# Fitting an antibody to a helix of leucines and glycines

How do you hold on to a helix whose face alternates between greasy knobs and bare backbone? Leucine and isoleucine stand out from this surface, glycines leave hollows between them, and acidic and polar groups lie close by. A binder has to bury the hydrocarbon without leaving those groups stripped of water and unpartnered.

Our target is a polymerase beta nucleotidyltransferase domain-containing protein from an unclassified member of Candidatus Micrarchaeota, and the sequence may represent just one domain.

The target sequence is: MAVKQGKELRALAAKIVPILQAVGVRRAGLFGSYARGDARTDSDVDVLILPPKGFDLLDLGGLVIQLRSVLKKEVDVVTYGSLDSRIKERVLSQEVRII

Our starting antibody Fv is: VH: EVQLVQSGAEVKKPGASVKVSCKASGFTFGLLFMHWVRQRPGQGLEWIGWIFPFNGKKMFDPKFQGKARITVDASISTAYLELSRLRSDDTAVYYCSRGSLDYWGQGTLVTVSS VL: AVVMTQTPLSLPVTLGQPASISCKSSQSLLDEFGQNNLNWFQQRPGQSPKRLIYLASDRDSGVPDRFSGSGSGTDFTLKISRVEAEDLGVYYCWQVNDLLITFGQGTKLEIK

Backbone model:
Amino acid sequence: MAVKQGKELRALAAKIVPILQAVGVRRAGLFGSYARGDARTDSDVDVLILPPKGFDLLDLGGLVIQLRSVLKKEVDVVTYGSLDSRIKERVLSQEVRII
Amino acid sequence: EVQLVQSGAEVKKPGASVKVSCKASGFTFGLLFMHWVRQRPGQGLEWIGWIFPFNGKKMFDPKFQGKARITVDASISTAYLELSRLRSDDTAVYYCSRGSLDYWGQGTLVTVSS
Amino acid sequence: AVVMTQTPLSLPVTLGQPASISCKSSQSLLDEFGQNNLNWFQQRPGQSPKRLIYLASDRDSGVPDRFSGSGSGTDFTLKISRVEAEDLGVYYCWQVNDLLITFGQGTKLEIK
Repeated sequence: MAVKQGKELRALAAKIVPILQAVGVRRAGLFGSYARGDARTDSDVDVLILPPKGFDLLDLGGLVIQLRSVLKKEVDVVTYGSLDSRIKERVLSQEVRII
Repeated sequence: EVQLVQSGAEVKKPGASVKVSCKASGFTFGLLFMHWVRQRPGQGLEWIGWIFPFNGKKMFDPKFQGKARITVDASISTAYLELSRLRSDDTAVYYCSRGSLDYWGQGTLVTVSS
Repeated sequence: AVVMTQTPLSLPVTLGQPASISCKSSQSLLDEFGQNNLNWFQQRPGQSPKRLIYLASDRDSGVPDRFSGSGSGTDFTLKISRVEAEDLGVYYCWQVNDLLITFGQGTKLEIK
């Protein structure tokens, strides 16, 4: 179970990491079901990023569109600074760093 | 060097359609939004919409929905704006721009007159 | 939709003197990164728009330091410390929200 989920997470990261690096992201992780190891085929991919300086809402929107197209899954991109304080500790404790 | 080169001026009659092109060079075409913006004579800028060339996703200002069509041909790094059922108040300069509107084409004058 | 309101719409100036243009948005432009998604264009007569300022206060490449942007939330200002003849033209603020873009009406900077 854990080996299969680790392989699936590594395969997902292999697709995500180059896209994030191309837009200048130097810190990122996965959270949610893929990070916990309980993802289903229809599960969202939850990505946590530290955006580069100057990263605006058009940059974020383009990143989300590109990730959804490549992964053929729903993708949510969240920044470390935008985490709701009520869930921040839980999300960070789940995070699996990919960059 | 980033360049956005637009097609030449057009003169059309009311009811006709027009298709304006914007050829991009100097950057990866598929990875940035391509925008269209209108400027009527003596007036300000009006955003029409964008396309994300990687997958063809589009968004329009509501007032251009159904009036404007935006497409791309990625093989030649070109975005297109098509306007249908032209009226005299569609007379304007039409600009393309990319990404966060940091580079602009030279503009294409479309004149609609009887 | 977010409404952008510029004042004044026409700004007569004397060369060598400062100029100031206000832009107000109908809702906060502060994003989830803590940045204000407010930008300024310059459009000289007969030319395409040119980006001057992005993220409220960052000058674009090649923009002289006499141009400065400030403000946060809903209230923003573009200042020119000493107006030169090449600065004449129309200035627009603009914003992005939910990937929709809106422009202010423009402020025409012209000789008194």

Every structure and binding effect we discuss comes from computation rather than measurement. Antibody residues carry HC or LC, for heavy or light chain, and are numbered sequentially along each chain. Residues without that label belong to the target.

At the outset, HC Phe33 and HC Phe52 lie against the helix around Gly62 and Ile65, LC CDR3 gathers around Leu58, and LC CDR1 reaches Leu57 and the loop residue Phe55. A script chooses the changes, and each trial builds on the best design so far, which we call the reference.

## 1. HC 33, LC 31 and LC 33

Binding under HC p.Phe33Ile, LC p.Asp31Phe and LC p.Phe33Ser is predicted to be severely impaired. In the reference, HC Phe33 spans Leu58, Gly61, Gly62 and Ile65, LC Asp31 meets Leu57, and LC Phe33 covers Phe55, Leu60 and Thr79. The variant has no reliable docked position. Removing both rings plausibly costs nonpolar contact, but we cannot apportion the blame.

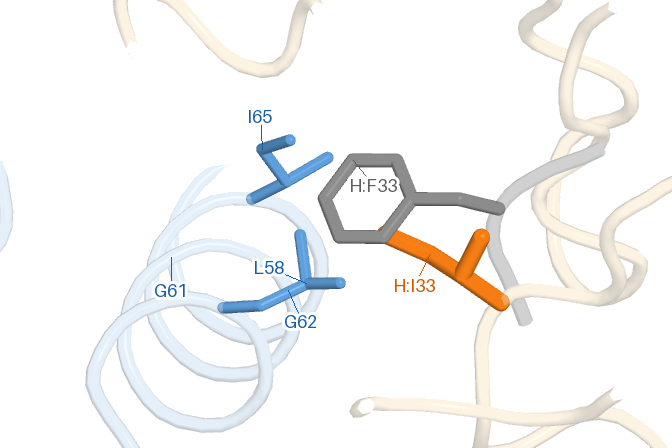
HC p.Phe33Ile beside Leu58, Gly61, Gly62 and Ile65, with the old side chain gray, the new one orange and target residues blue. Only one of the repeated predictions is pictured each time, with dashes for its possible hydrogen bonds; the discussion ignores those that don't recur across predictions.

## 2. LC 31, 96 and 99

Together, LC p.Asp31Phe, p.Val96Met and p.Leu99Phe are expected to lower affinity. LC Phe31 still meets Leu57. In CDR3, LC Met96 reaches beyond Leu58 to Asp56 and Leu57, while LC Phe99 adds Ile65 to Leu58 and Gly61.

But the antibody shifts. Despite new hydrogen bonds elsewhere, HC Phe33 loses Gly61, HC Phe54 loses Val70 and LC Phe33 loses Leu60. The added bulk may be displacing well-fitted neighbors, and the reference stays.

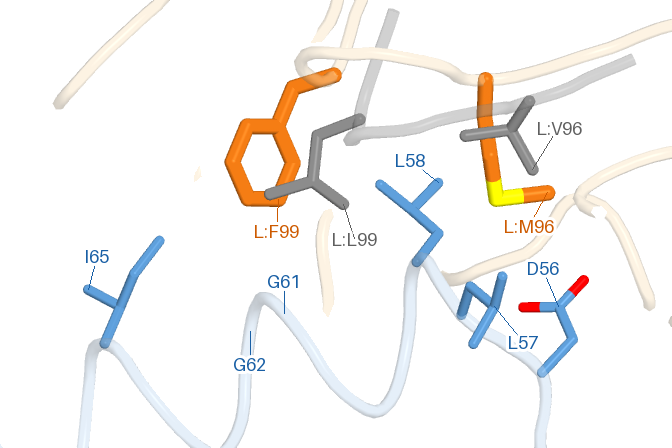
LC p.Leu99Phe and p.Val96Met with Asp56, Leu57, Leu58, Gly61, Gly62 and Ile65.

## 3. HC 55

HC p.Asn55Thr yields a binder predicted to grip about as firmly as the reference. This CDR2 asparagine donates or accepts a hydrogen bond at Ser69, whereas threonine rests against Ile65. Either the trade is even or neither contact matters much. The change is not carried forward.

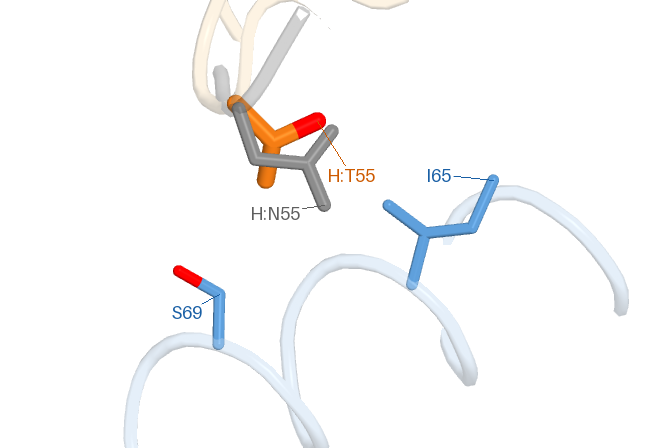
HC p.Asn55Thr near Ile65 and Ser69.

## 4. HC 54 and 100, LC 32 and 99

If we make HC p.Phe54Leu, HC p.Ser100Asp, LC p.Glu32Phe and LC p.Leu99Met, the binder is predicted to bind far worse. Originally, HC Phe54 covers Gln66, Ser69 and Val70, LC Glu32 grazes Leu60 and Ser82, and LC Leu99 meets Leu58 and Gly61. No dependable complex emerges now.

One suspect is HC 100, in CDR3. Its serine hydrogen-bonds to Asp56, so an aspartate could bring like charges together, though this trial cannot isolate that effect.

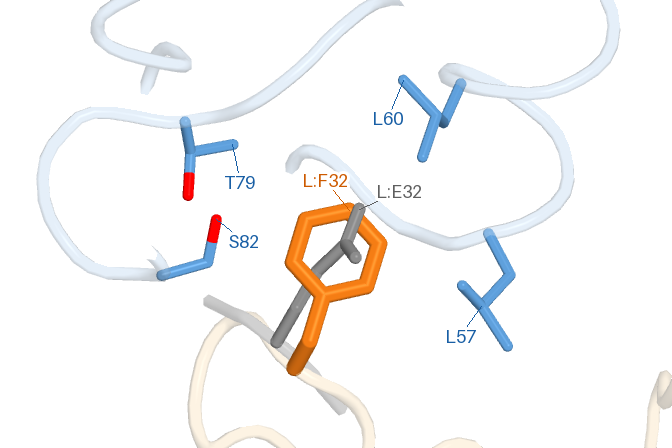
LC p.Glu32Phe with Leu57, Leu60, Thr79 and Ser82.

## 5. HC 54, LC 94 and LC 99

Next come HC p.Phe54Pro, LC p.Trp94Gln and LC p.Leu99Phe: predicted binding is sharply down, with no trustworthy placement. LC Trp94 and LC Leu99 normally flank Leu58, and glutamine is a small, polar substitute for an indole. Proline also removes the ring beside Gln66 and may distort HC CDR2. Either could contribute.

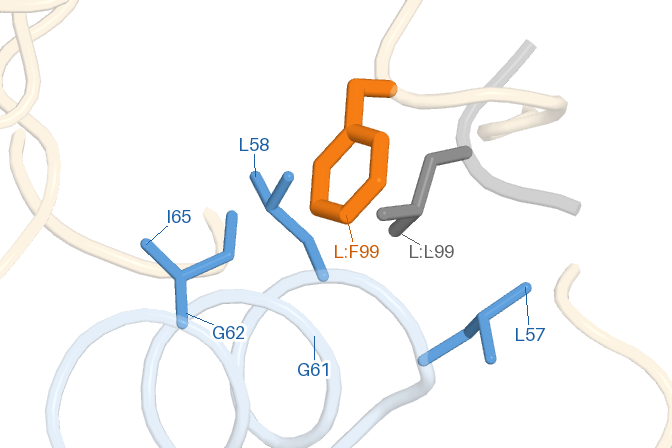
LC p.Leu99Phe with Leu57, Leu58, Gly61, Gly62 and Ile65.

## 6. LC 33

Here we assess LC p.Phe33Leu, and its computed binding is stronger than that of the reference. Leucine keeps the ring's contacts with Phe55, Leu60 and Thr79 and adds Asp56. Nearby, LC Val96 gains Leu57, although LC Asn37 loses its hydrogen bond to the Leu57 backbone.

With a single change, the credit is clear. A branched hydrophobe seems to fit this junction of loop and helix better than a flat ring. This becomes our reference.

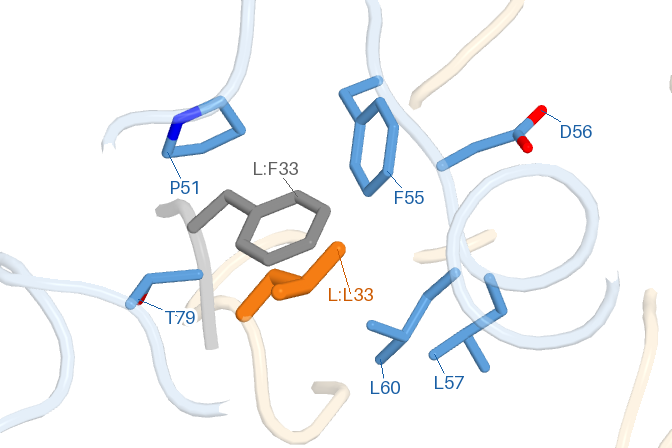
LC p.Phe33Leu among Pro51, Phe55, Asp56, Leu57, Leu60 and Thr79.

## 7. HC 31, LC 54 and LC 101

Binding under HC p.Leu31Phe, LC p.Tyr54Leu and LC p.Ile101Ser is modelled as impaired. All three positions start with only glancing contacts. HC Phe31 now leans on Gln66, the framework residue LC Leu54 brushes Gly54 and Asp56, and LC Ser101 loses touch with Leu58.

HC Asn55 regains its bond to Ser69, but LC Val96 lets go of Leu57. Thinner cover over the two leucines may explain the decline. We keep the reference.

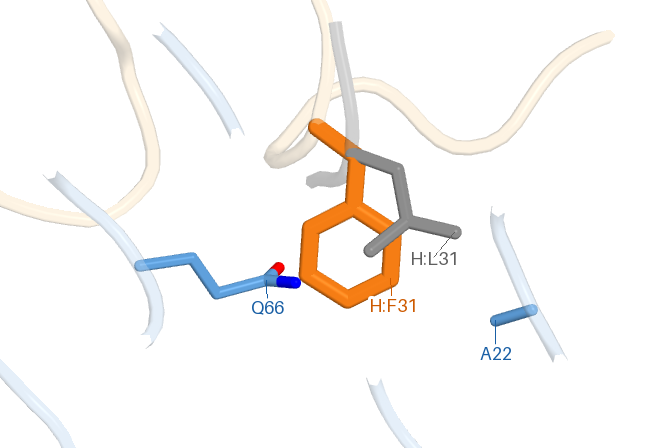
HC p.Leu31Phe with Ala22 and Gln66.

## 8. HC 55, 57 and 100, LC 31

The combination of HC p.Asn55His, HC p.Lys57Thr, HC p.Ser100Ile and LC p.Asp31Lys is expected to lower affinity greatly. In the reference, HC Asn55 skims Ile65 and Ser69, HC Lys57 rests on Ile65, and LC Asp31 on Leu57. Isoleucine cannot replace the hydrogen bond from HC Ser100 to Asp56, so it might leave that carboxylate unpartnered. Without a credible complex, this remains conjecture.

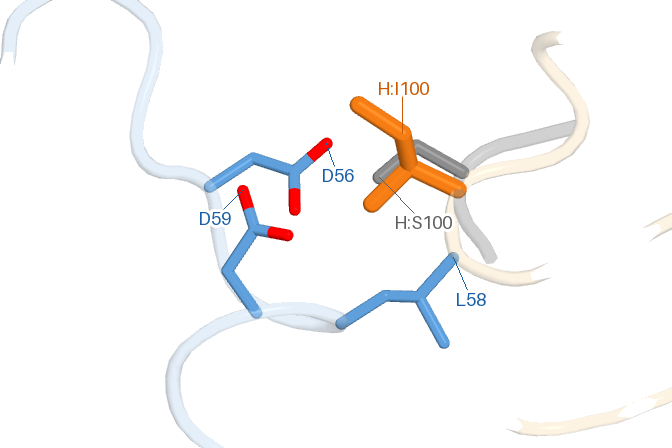
HC p.Ser100Ile, overlaid on the earlier design's pose, with Asp56, Leu58 and Asp59.

## 9. HC 33

HC p.Phe33Arg gives a binder predicted to hold the target far less firmly, and its docking becomes uncertain. This time the position is tested alone. Gly61 and Gly62 have no side chains, so the CDR1 ring can lie close to the helix between Leu58 and Ile65. Arginine probably fails to match that shape, and it brings a charge to a nonpolar patch.

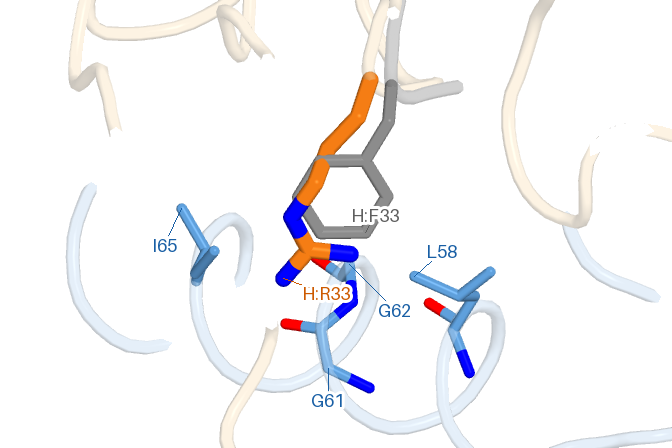
HC p.Phe33Arg, placed on the earlier design's pose, with Leu58, Gly61, Gly62 and Ile65.

## 10. HC 33, LC 96 and LC 101

With HC p.Phe33Pro, LC p.Val96Ala and LC p.Ile101Leu, the binder is expected to bind much worse. LC Val96 had covered Leu57 and Leu58, and LC Ile101 had grazed Leu58, but we have no reliable new contacts to compare. Isoleucine, arginine and proline at HC 33 have now all accompanied large predicted losses. That suggests the broad ring matters, beyond simple hydrophobicity.

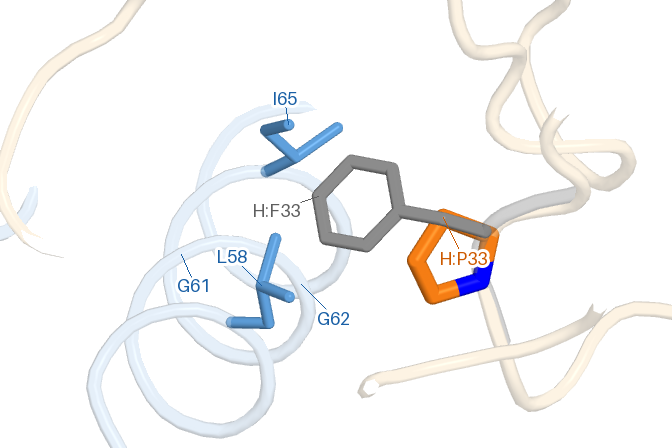
HC p.Phe33Pro, superimposed on the earlier design's pose, with Leu58, Gly61, Gly62 and Ile65.

## 11. HC 31, HC 52 and LC 55

Now take HC p.Leu31Arg, HC p.Phe52Pro and LC p.Leu55Phe: computed binding falls steeply, and no convincing pose remains. HC Leu31 only brushes Ala22 and Gln66 in the reference, while LC Leu55 sits against Gly54 and Asp56. HC Phe52 covers Gly62, Ile65 and Gln66, a stretch proline is unlikely to span. It is a reasonable suspect, although the other changes may contribute.

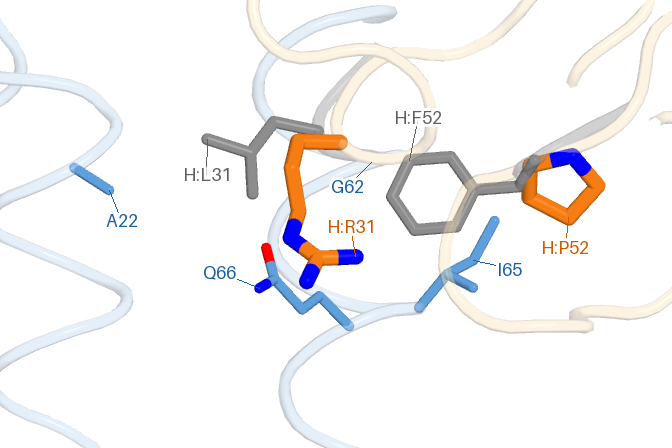
HC p.Leu31Arg and p.Phe52Pro, laid over the earlier design's pose, with Ala22, Gly62, Ile65 and Gln66.

## 12. HC 100, LC 96 and LC 97

This variant carries HC p.Ser100Lys, LC p.Val96Ala and LC p.Asn97Leu, and its predicted binding is stronger than that of the reference. Where serine hydrogen-bonded to Asp56, lysine lies along Asp56 and Asp59, forms a salt bridge with Asp59 and hydrogen-bonds to the Gly54 backbone.

LC Ala96 keeps Leu58 but gives up Leu57, which LC Leu97 now lightly touches. Elsewhere, LC Leu33 loses Thr79 and LC Leu55 loses Asp56. A long cation at this acidic spot is an attractive explanation, but the gain belongs to the set. All three changes enter the reference.

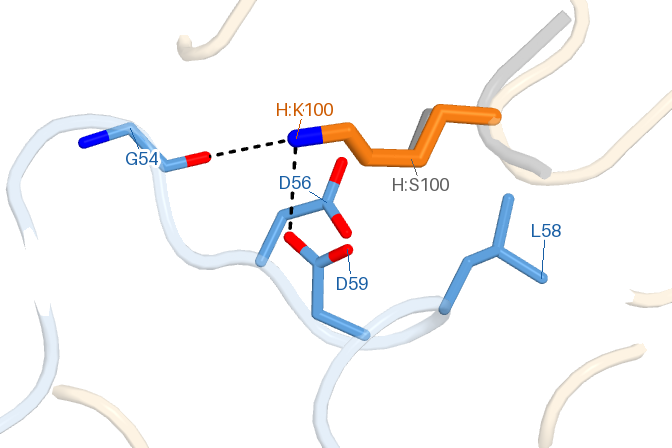
HC p.Ser100Lys with Gly54, Asp56, Leu58 and Asp59.

## 13. HC 100, LC 54 and LC 99

Binding under HC p.Lys100Gly, LC p.Tyr54Phe and LC p.Leu99Thr is predicted to be badly impaired, with no secure docking. Glycine can supply neither the salt bridge nor lysine's bond to Gly54. Threonine offers Leu58 and Gly61 less hydrocarbon, while LC Tyr54 was only skimming Gly54. The result fits a role for the lysine without proving one.

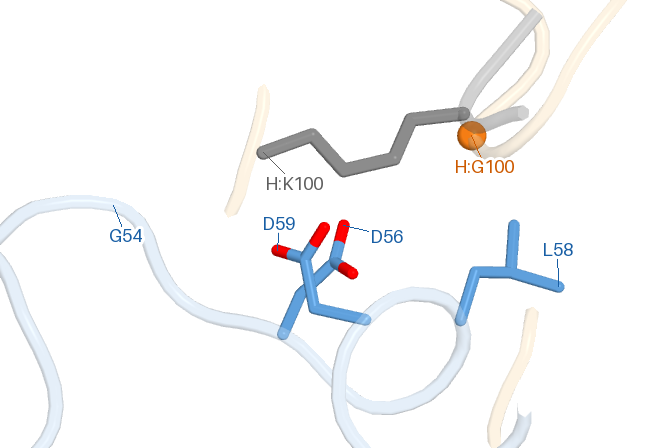
HC p.Lys100Gly, shown on the earlier design's pose, with Gly54, Asp56, Leu58 and Asp59.

## 14. HC 52

On its own, HC p.Phe52Asn is expected to reduce affinity drastically. Asparagine retains Ile65 but no longer reaches Gly62 or Gln66. New contacts, from HC Leu31 to Ala22, HC Asn55 to Ser69 and LC Tyr54 to Gly54, do not compensate. We can infer that close nonpolar cover over the glycine outweighs these gains at the margins.

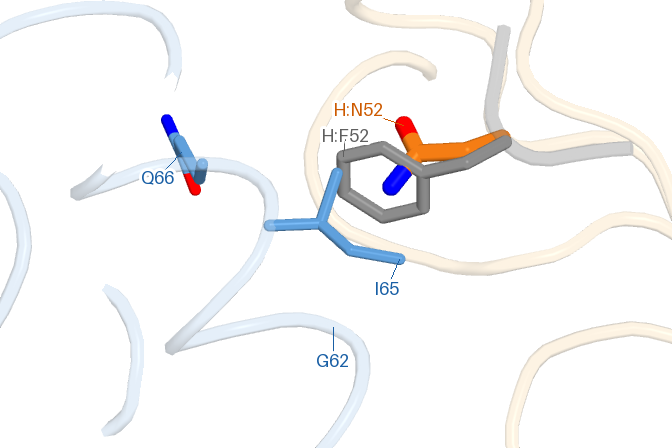
HC p.Phe52Asn with Gly62, Ile65 and Gln66.

## 15. HC 52, HC 57 and LC 96

HC p.Phe52Tyr, HC p.Lys57Arg and LC p.Ala96Leu produce a binder modelled to grip far less firmly. Tyrosine keeps the old contacts and adds hydrogen bonds to Gln66 and the Gly62 backbone. LC Leu96 extends from Leu58 to Leu57, while HC Arg57 loosens its contact with Ile65.

Now consider the neighbors. HC Phe33 loses Ile65, HC Phe54 loses Val70 and LC Trp94 loses Leu58. As in trial 2, larger side chains may be disturbing packing that new hydrogen bonds cannot replace.

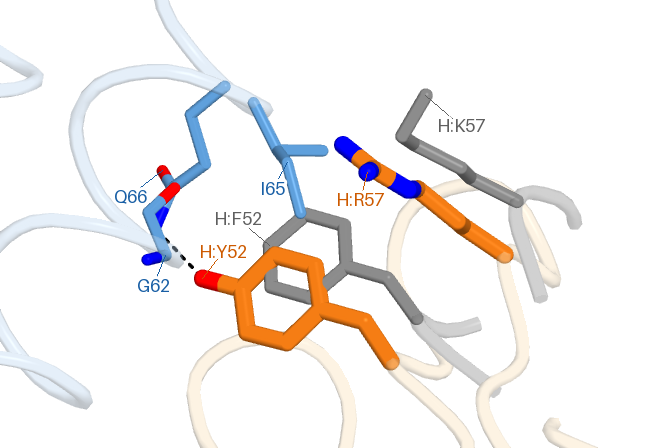
HC p.Phe52Tyr and p.Lys57Arg with Gly62, Ile65 and Gln66.

## 16. LC 32

If we introduce LC p.Glu32Val, the binder is predicted to bind about equally well. Glutamate lies against Leu57 and Leu60, whereas the shorter valine only grazes them and Ser82. Losing the charge may offset losing the reach, or this position may simply be tolerant. The reference keeps its glutamate.

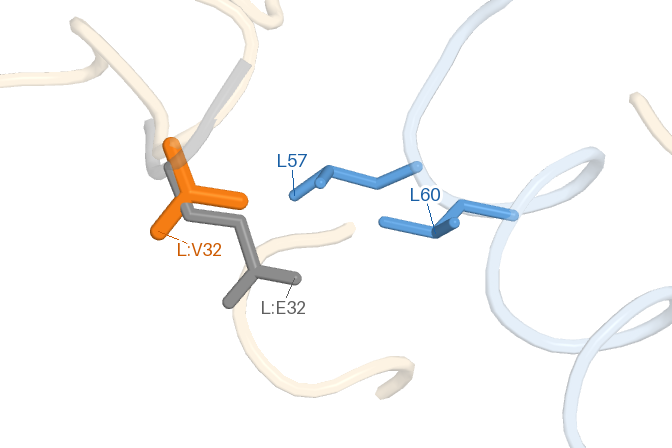
LC p.Glu32Val with Leu57 and Leu60.

## 17. HC 28, 54 and 57, LC 60

We turn to HC p.Thr28Pro, HC p.Phe54Leu, HC p.Lys57Glu and LC p.Asp60Ala: predicted binding is up against the reference. HC Leu54 keeps Gln66 but releases Ser69 and Val70. HC Glu57 rests on Ile65 just as lysine did, despite the reversed charge. HC 28 and LC 60 make no persistent target contact before or after.

The contacts do not explain this gain, and all four changes are carried forward together. HC p.Phe54Leu also appeared in trial 4, a reminder that a poor combination does not condemn each member.

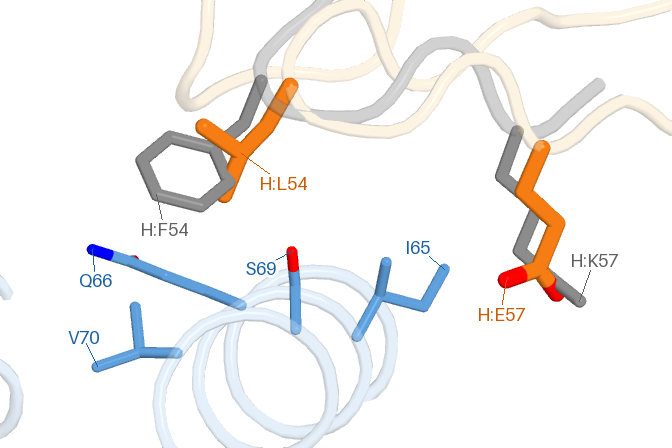
HC p.Phe54Leu and p.Lys57Glu with Ile65, Gln66, Ser69 and Val70.

## What this target asks of a binder

The best design combines the changes from trials 6, 12 and 17. Its interface is modelled with confidence, and its predicted binding is far better than at the start.

Its sequence is: VH: EVQLVQSGAEVKKPGASVKVSCKASGFPFGLLFMHWVRQRPGQGLEWIGWIFPLNGEKMFDPKFQGKARITVDASISTAYLELSRLRSDDTAVYYCSRGKLDYWGQGTLVTVSS VL: AVVMTQTPLSLPVTLGQPASISCKSSQSLLDELGQNNLNWFQQRPGQSPKRLIYLASDRASGVPDRFSGSGSGTDFTLKISRVEAEDLGVYYCWQALDLLITFGQGTKLEIK

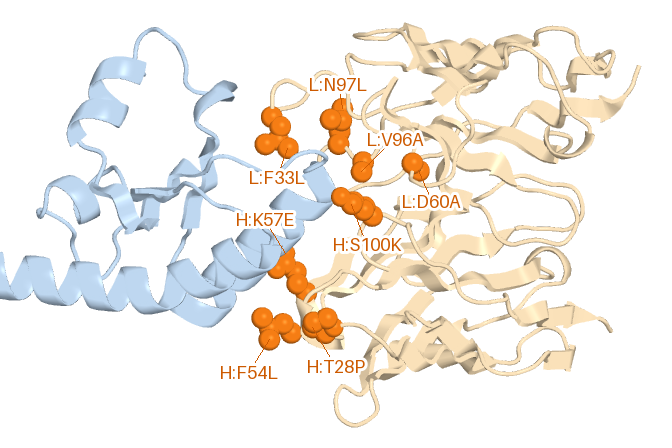
The final complex, with the target pale blue, the binder pale orange and side chains that differ from the start as orange spheres.

The predictions favor phenylalanine at HC 33 and HC 52, covering the glycine hollows of the helix and reaching Ile65. Replacing either alone with a charged or polar residue brings a large predicted loss. Around Leu58, they favor the nonpolar group of LC Trp94, LC Ala96 and LC Leu99, with the caveat that these positions were only changed in combinations.

Where the loop meets the helix, the predictions favor leucine at LC 33, against Phe55 and Leu60, while LC Gln35 retains its hydrogen bond to the Phe55 backbone. They also favor the set containing HC Lys100, whose long, positive side chain pairs with Asp59. HC 55 and LC 32 each tolerate the single replacement tried.

They weigh against stripping away the central rings, against sets that put an acid, a hydrophobe or glycine at HC 100, and against extra bulk whose new contacts come at the expense of packing on Leu58, Gly61 and Ile65.